Review of edits to a minibinder against an ArsR family transcriptional regulator

The binder covered a patch of the ArsR family transcriptional regulator where short strands, loops and helices met. The surface was largely polar, with a few charged side chains and some exposed hydrophobic ones.

Target sequence: MSDYLEKRVKPIRRAIILGFLERSKAYTSNADILMSVINGTPDGVTAYYSEVVEDLRWLEEKGYVVLNGLNTIVVEATPAGRRIARRENVDPGIARDTPEV

Starting binder, 72 residues: NDEDEDEEEVPDENGKTKRDYRMLFKMEGEVSQALRIVEAALKAQGGKSPFLKLLASILTIIKFILLILIFQ

Co-folded model of the target and the binder:
């Protein structure tokens, strides 16, 4: 069960986060909008707010985003995170696959 | 730090800079968090408080306005 979460679900959520940030104004969003984006994506993956925050902390630790705020979390993609979103680099913790390709 | 730093001060077609969008995203997030607190309080009171219902409605409207400003 935890292997499925780590190997399938979390990488998909992280990819959705970075992909949305690349398409967002100033490459910026917040945790609430990102949760809505994940839950509105028709891939069967859903997330509670705390799970979105966990994914954001993982992305920050890897250097893919910058997080600002304690209660309200504003999220901005870094150049490294943007390279992942544009498929110019890869990370095994972030899904590369889009159904369309 | 490079050419991307110039974009922080350049307004887009809606007259907004990158700094403006960061502020809008911060404001939207604060309203969303406030709304979650009000909704939790409503649930704890069985959904019967007219004051909390009104407050939730006001916060929802403000959230919608902020989302329009962000994605316009």
């Amino acid at each position: 069960m935890s292997d499925y979460l780590e190997k399938r679900v979390k990488p998909i959520r992280r990819a959705i986060i970075l992909g949305f940030l690349e398409r967002s104004k100033a490459y910026t969003s917040n945790a609430d909008i990102l949760m809505s984006v994940i839950n509105g994506t028709p891939d069967g993956v859903t997330a509670y707010y705390s799970e979105v925050v966990e994914d954001l902390r993982w992305l920050e630790e890897k250097g893919y985003v910058v997080l600002n705020g304690l209660n309200t979390i504003v999220v901005e993609a870094t150049p490294a995170g943007r390279r992942i979103a544009r498929r110019e680099n890869v990370d095994p913790g972030i899904a590369r696959d889009t159904p369309e390709v | 730090n490079d050419e991307d730093e110039d974009e922080e001060e350049v307004p887009d077609e809606n007259g907004k800079t990158k700094r403006d969008y960061r502020m809008l995203f911060k404001m939207e997030g604060e309203v969303s968090q406030a709304l979650r607190i009000v909704e939790a309080a409503l649930k704890a009171q069985g959904g019967k408080s007219p004051f909390l219902k009104l407050l939730a409605s006001i916060l929802t409207i403000i959230k919608f306005i902020l989302l329009i400003l962000i994605f316009q």

The binder's second helix made most of the contacts, running from the target's Lys25 and Glu76, past Asn30 and Thr72, to Asp32. Its third helix reached the target's Phe20 and Ile33. Nothing was measured in the lab: the structures were predicted, and every effect was judged by computation. Each step edited the binder and was compared with the incumbent, the best design up to that point.

Step 1. G29A added a methyl group in the second helix, where Gly29 only grazed the target's Asn30, Asp32 and Thr72. The modelled interface was essentially unchanged, and the starting design remained the incumbent. Ala29 rested against Asn30 and Thr72, but the binder's Gln33 lost its hydrogen bond to the backbone of the target's Asn71, so gain and loss may have cancelled.

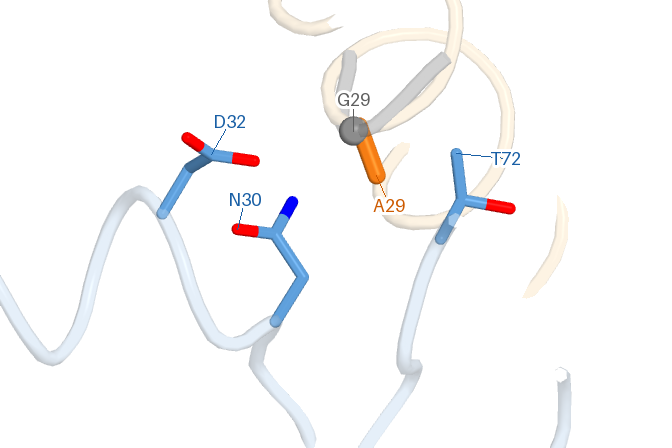
G29A beside target Asn30, Asp32 and Thr72, with the old side chain gray, the new one orange and target residues blue, as in all close-ups. Dashes in these pictures mark polar contacts in a single prediction; some don't hold up in repeat predictions, and the text doesn't count them.

Step 2. Y21E and Q33N were made together. Tyr21 lay against the target's Lys25, while Gln33 hydrogen-bonded to the target's Thr72 and the backbone of Asn71. The modelled interface deteriorated sharply, and the pair was dropped. No reliable pose emerged. Losing the aromatic surface or shortening the amide's reach could each have been responsible.

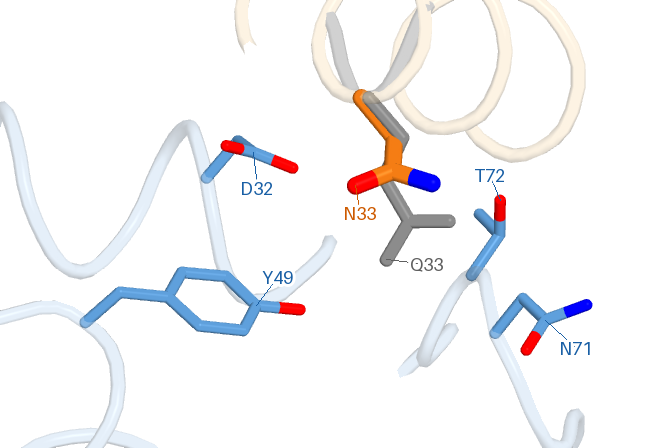
Q33N, laid onto the earlier design's pose, with target Asp32, Tyr49, Asn71 and Thr72.

Step 3. R22N replaced the second-helix arginine that formed a salt bridge with the target's Glu76. The edit was predicted to impair binding and was discarded. The binder could no longer be placed with confidence, probably because a short, neutral asparagine could not stand in for a long, positive side chain opposite that carboxylate.

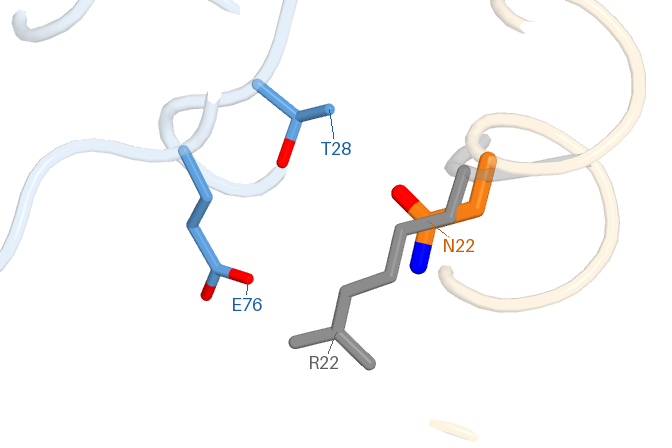
R22N with target Thr28 and Glu76.

Step 4. R36M changed an arginine further along the same helix, which paired with the target's Asp32 and leaned on Tyr49. Predicted binding held steady, and the incumbent stayed. Met36 kept only a faint contact with Asp32, suggesting that this salt bridge contributed less than the one to Glu76.

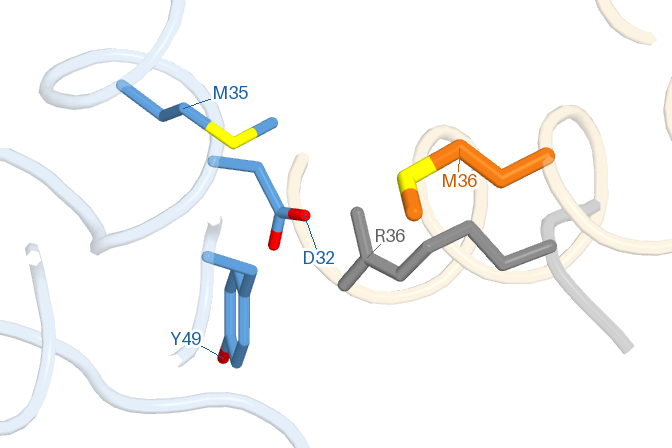
R36M with target Asp32, Met35 and Tyr49.

Step 5. E28S shortened Glu28, which hydrogen-bonded to the target's Asn30 and lay against Ile33. The modelled interface neither improved nor deteriorated appreciably, so the edit was not kept. Ser28 merely brushed those residues, and the binder's Gln33 lost its bond to the target's Asn71 backbone. These contacts appeared to be dispensable.

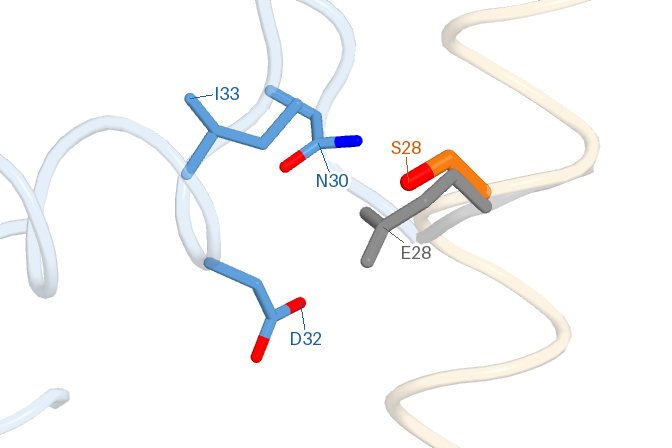
E28S with target Asn30, Asp32 and Ile33.

Step 6. L67V altered the third helix, where Leu67 sat against the target's Ile33. The modelled interface deteriorated, and leucine stayed. The variant had no dependable pose to inspect. Valine branches close to the backbone and suits helices less well than leucine, so the cost may have come from the helix rather than the contact.

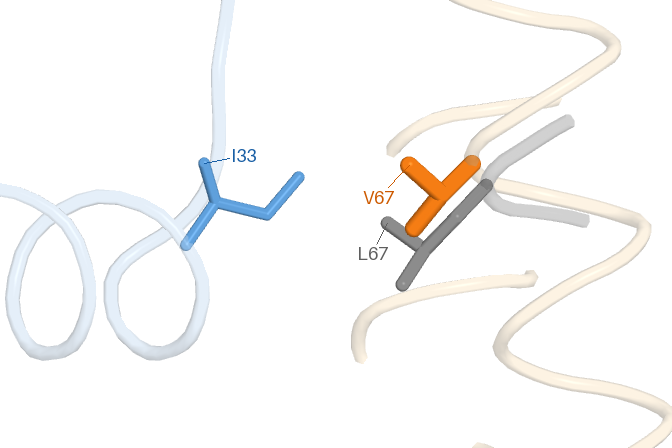
L67V with target Ile33.

Step 7. R22N and R36A removed the arginines that paired with the target's Glu76 and Asp32, the second of which also touched Tyr49. Together they were predicted to impair binding and were set aside. The placement was uncertain. Since R22N had been harmful alone, the result said little about alanine at position 36.

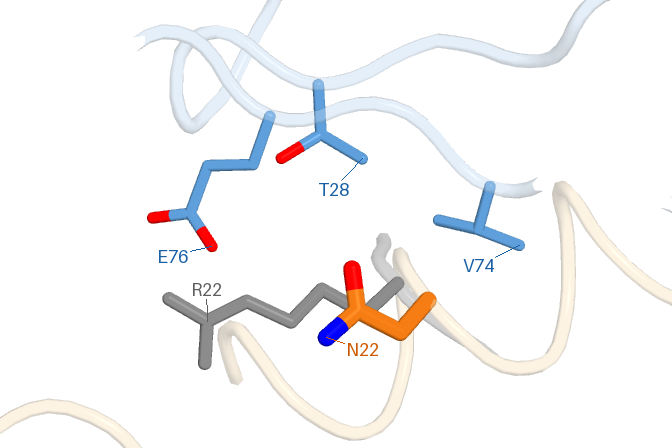
R22N with target Thr28, Val74 and Glu76.

Step 8. F25R and E28W changed the middle of the second helix. Phe25 covered the target's Thr28, Ser29 and Ile33, with its backbone hydrogen-bonded to Asn30, and Glu28 contacted the target's Asn30 and Ile33. Predicted binding was severely impaired, and neither edit survived. There was no trustworthy pose. A new charge and a bulky indole may have crowded the area around Asn30, though their effects could not be separated.

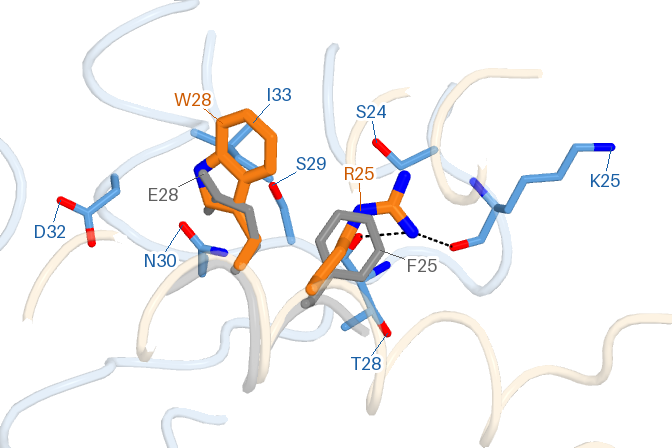
F25R and E28W with target Ser24, Lys25, Thr28, Ser29, Asn30, Asp32 and Ile33.

Step 9. E28T put threonine in place of the glutamate that met the target's Asn30 and Ile33. This time the modelled interface deteriorated, and the incumbent stood. The pose was unresolved. Because serine had been tolerated, the lost carboxylate was an unlikely explanation; threonine's branched side chain may have fitted the helix poorly.

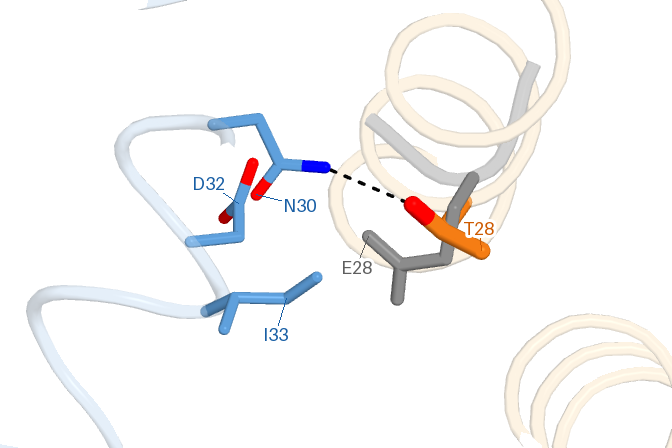
E28T with target Asn30, Asp32 and Ile33.

Step 10. E13G removed a side chain from the loop before the second helix, where Glu13 only skimmed the target's Lys25. It made no real difference to predicted binding and was not adopted. Gly13 had no lasting contact with the target, and there had probably been little to lose.

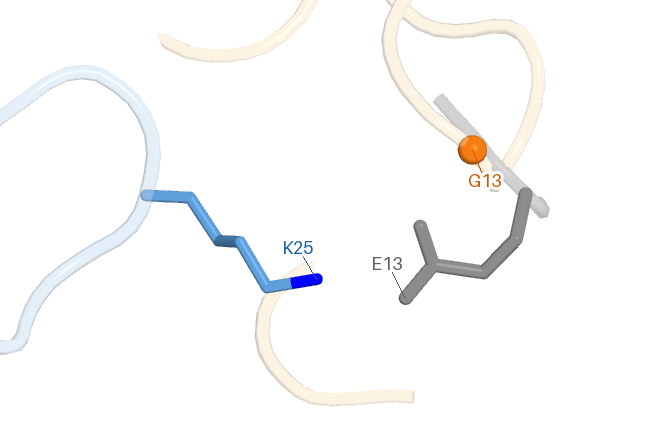
E13G with target Lys25.

Step 11. Q33T replaced the glutamine that hydrogen-bonded to the target's Thr72 and Asn71 backbone. The modelled interface stayed about level, leaving the incumbent in place. Thr33 hardly reached either residue, so those bonds seemed optional. That cast suspicion on Y21E in step 2, although asparagine at position 33 was never tested alone.

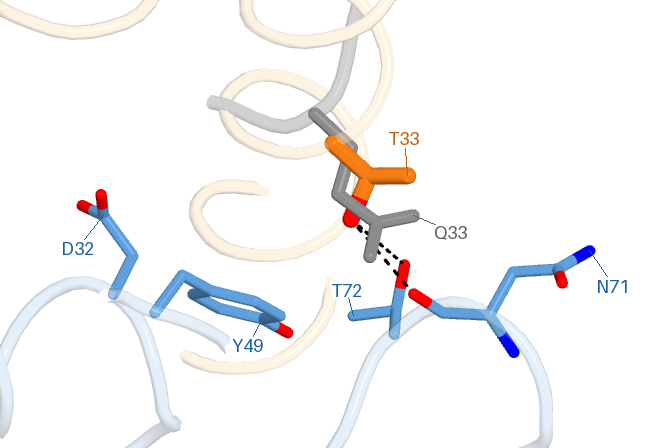
Q33T with target Asp32, Tyr49, Asn71 and Thr72.

Step 12. E13K reversed the charge of the loop residue that grazed the target's Lys25, while R22G removed the partner of the target's Glu76. The combination was predicted to impair binding and was rejected. No convincing pose was found. The loss agreed with the other Arg22 replacements, but a lysine near Lys25 or a glycine within the helix could also have contributed.

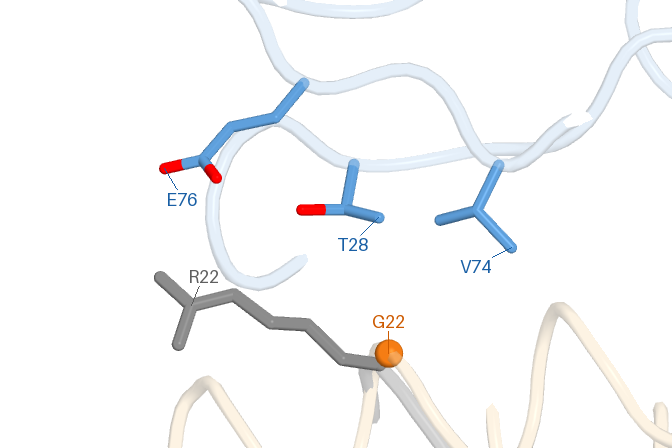
R22G with target Thr28, Val74 and Glu76.

Step 13. F25N exchanged the ring lying on the target's Thr28, Ser29 and Ile33 for a small amide. The modelled interface improved greatly, and this design became the incumbent. Asn25 still contacted Thr28 and Ser29, traded Ile33 for the target's Val74, and kept the hydrogen bond from its own backbone to the target's Asn30. Its side chain now also bonded to both the backbone and the side chain of Asn30. An amide can donate and accept hydrogen bonds, which likely satisfied this polar strand as a phenyl ring could not.

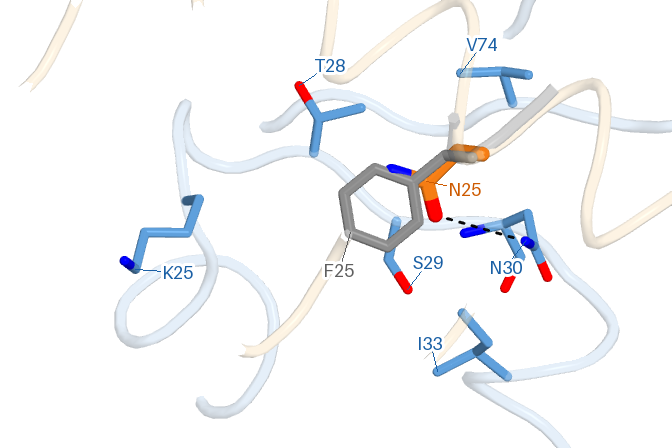
F25N with target Lys25, Thr28, Ser29, Asn30, Ile33 and Val74.

Step 14. A34P and R36N were applied to the new incumbent. Ala34 had no regular contact with the target, and Arg36 formed a salt bridge with the target's Asp32. The modelled interface deteriorated badly, and both edits were abandoned. The binder had no settled pose. Proline disrupts a helix's backbone hydrogen bonding and was the likelier cause, since Arg36 had earlier been replaceable, but neither edit was isolated.

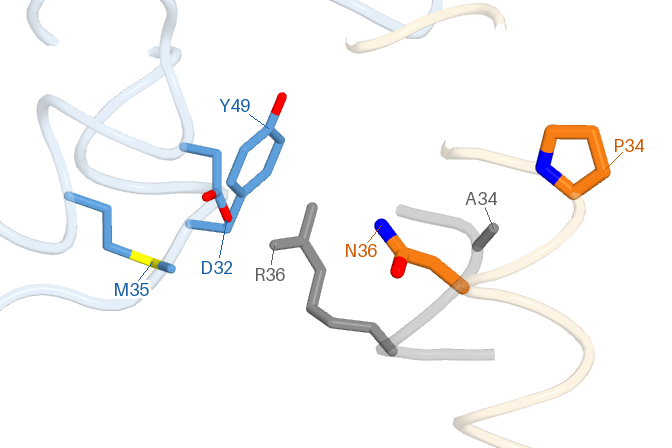
R36N and A34P, laid onto the earlier design's pose, with target Asp32, Met35 and Tyr49.

Step 15. G29A was paired with L67Q. Gly29 lightly touched the target's Asn30 and Thr72, and Leu67 rested on the target's Ile33. The pair was predicted to improve binding, and both edits joined F25N in the incumbent. Ala29 fitted against Asn30 and Thr72, while Gln67 made no persistent target contact. Leucine's contact was therefore not essential here, and glutamine, unlike valine, sits comfortably in helices. The contacts did not establish which edit produced the gain.

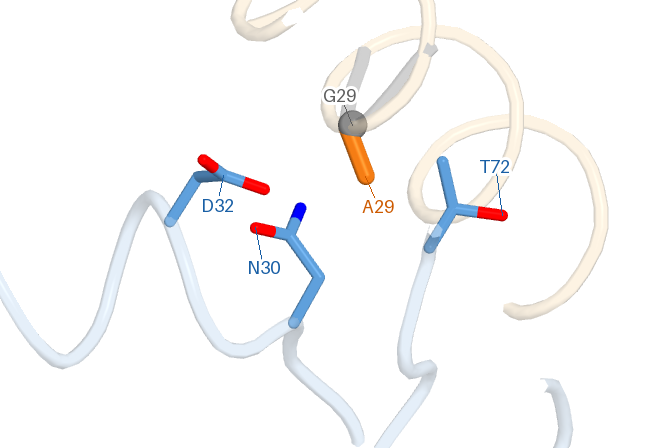
G29A with target Asn30, Asp32 and Thr72.

Step 16. K18D and N25M changed the second helix. Lys18 now lay against the target's Ala26 and Glu76, forming a salt bridge with the latter. Asn25 contacted the target's Thr28, Ser29 and Val74 and hydrogen-bonded to Asn30. Predicted binding was strongly impaired, so the incumbent was retained. Asp18 touched only Ala26. Met25 kept the packing and its backbone bond and added the target's Ile33, but lost the side-chain bonds to Asn30. That loss, an acid placed near Glu76, or both could have explained the decline.

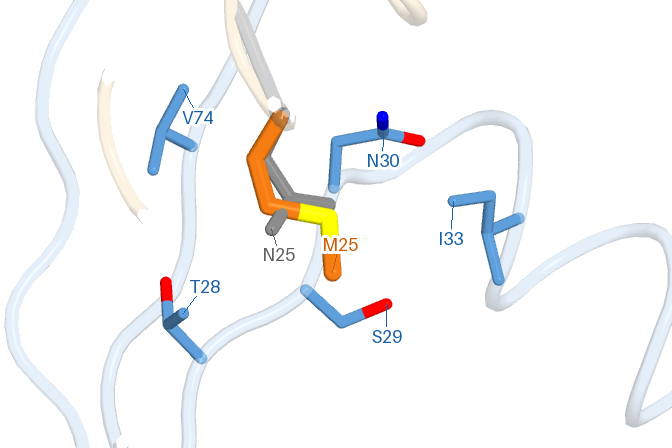
N25M with target Thr28, Ser29, Asn30, Ile33 and Val74.

Step 17. E39R reversed the charge of Glu39, a second-helix residue with no consistent target contact. The modelled interface was much as before, and the edit was left out. Arg39 found no partner either, probably because it lay beyond the binding surface. The binder's Asn25 lost its contact with the target's Thr28 at no evident cost.

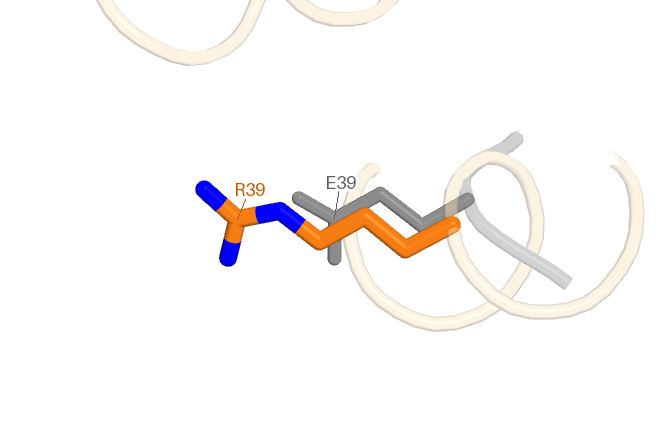
E39R, with no target residue close enough to be drawn.

Step 18. P11E changed a loop proline that had no stable target contact, and A29G removed the methyl group that met the target's Asn30 and Thr72. Predicted binding scarcely moved, and the incumbent remained. Glu11 did not engage the target, while Gly29 just brushed Asn30, Asp32 and Thr72. Taken with step 1, this suggested that the methyl mattered little and pointed to L67Q in step 15, though that edit was never tried alone.

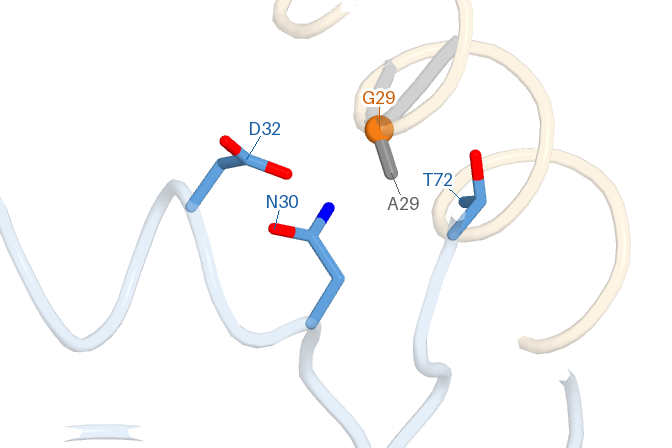
A29G with target Asn30, Asp32 and Thr72.

The best design overall came from step 15 and carried F25N, G29A and L67Q. Its modelled interface was confidently placed and greatly improved over the start.

Final binder: NDEDEDEEEVPDENGKTKRDYRMLNKMEAEVSQALRIVEAALKAQGGKSPFLKLLASILTIIKFILQILIFQ

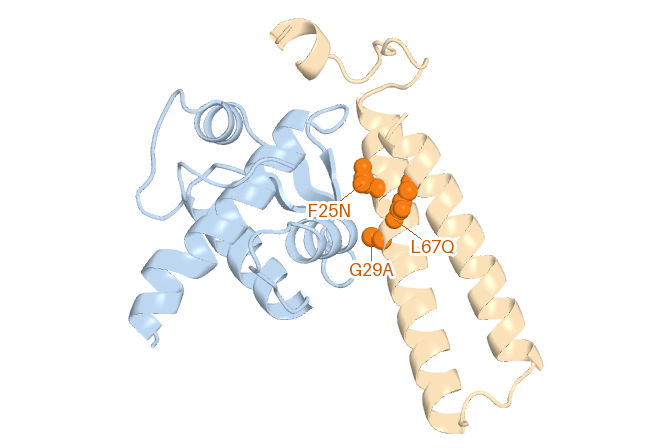
The whole final complex, with the target pale blue, the binder pale orange and the side chains that differ from the start as orange spheres.

Above all, the predictions favored a small amide at binder position 25, hydrogen-bonding to the target's Asn30 while lying against Thr28, Ser29 and Val74. They also favored positive charge opposite the target's Glu76, supplied by Arg22 and Lys18, with firmer evidence for Arg22. The binder's Tyr21, against the target's Lys25 and Ala26, seemed worth keeping on indirect evidence. Its Phe71 covered the target's Phe20 and Ile33 but was never tested.

Elsewhere the predictions were more permissive. Binder position 29 accepted glycine or alanine, and position 67 did well as glutamine in the final design. In the starting design, position 28 tolerated serine, position 33 threonine and position 36 methionine. The predictions disfavored threonine at 28, valine at 67 and short, neutral residues at 22. With less certainty, because the edits came in pairs, they also argued against acids at 18 or 21, long or bulky replacements at 25 and 28, and proline within the second helix.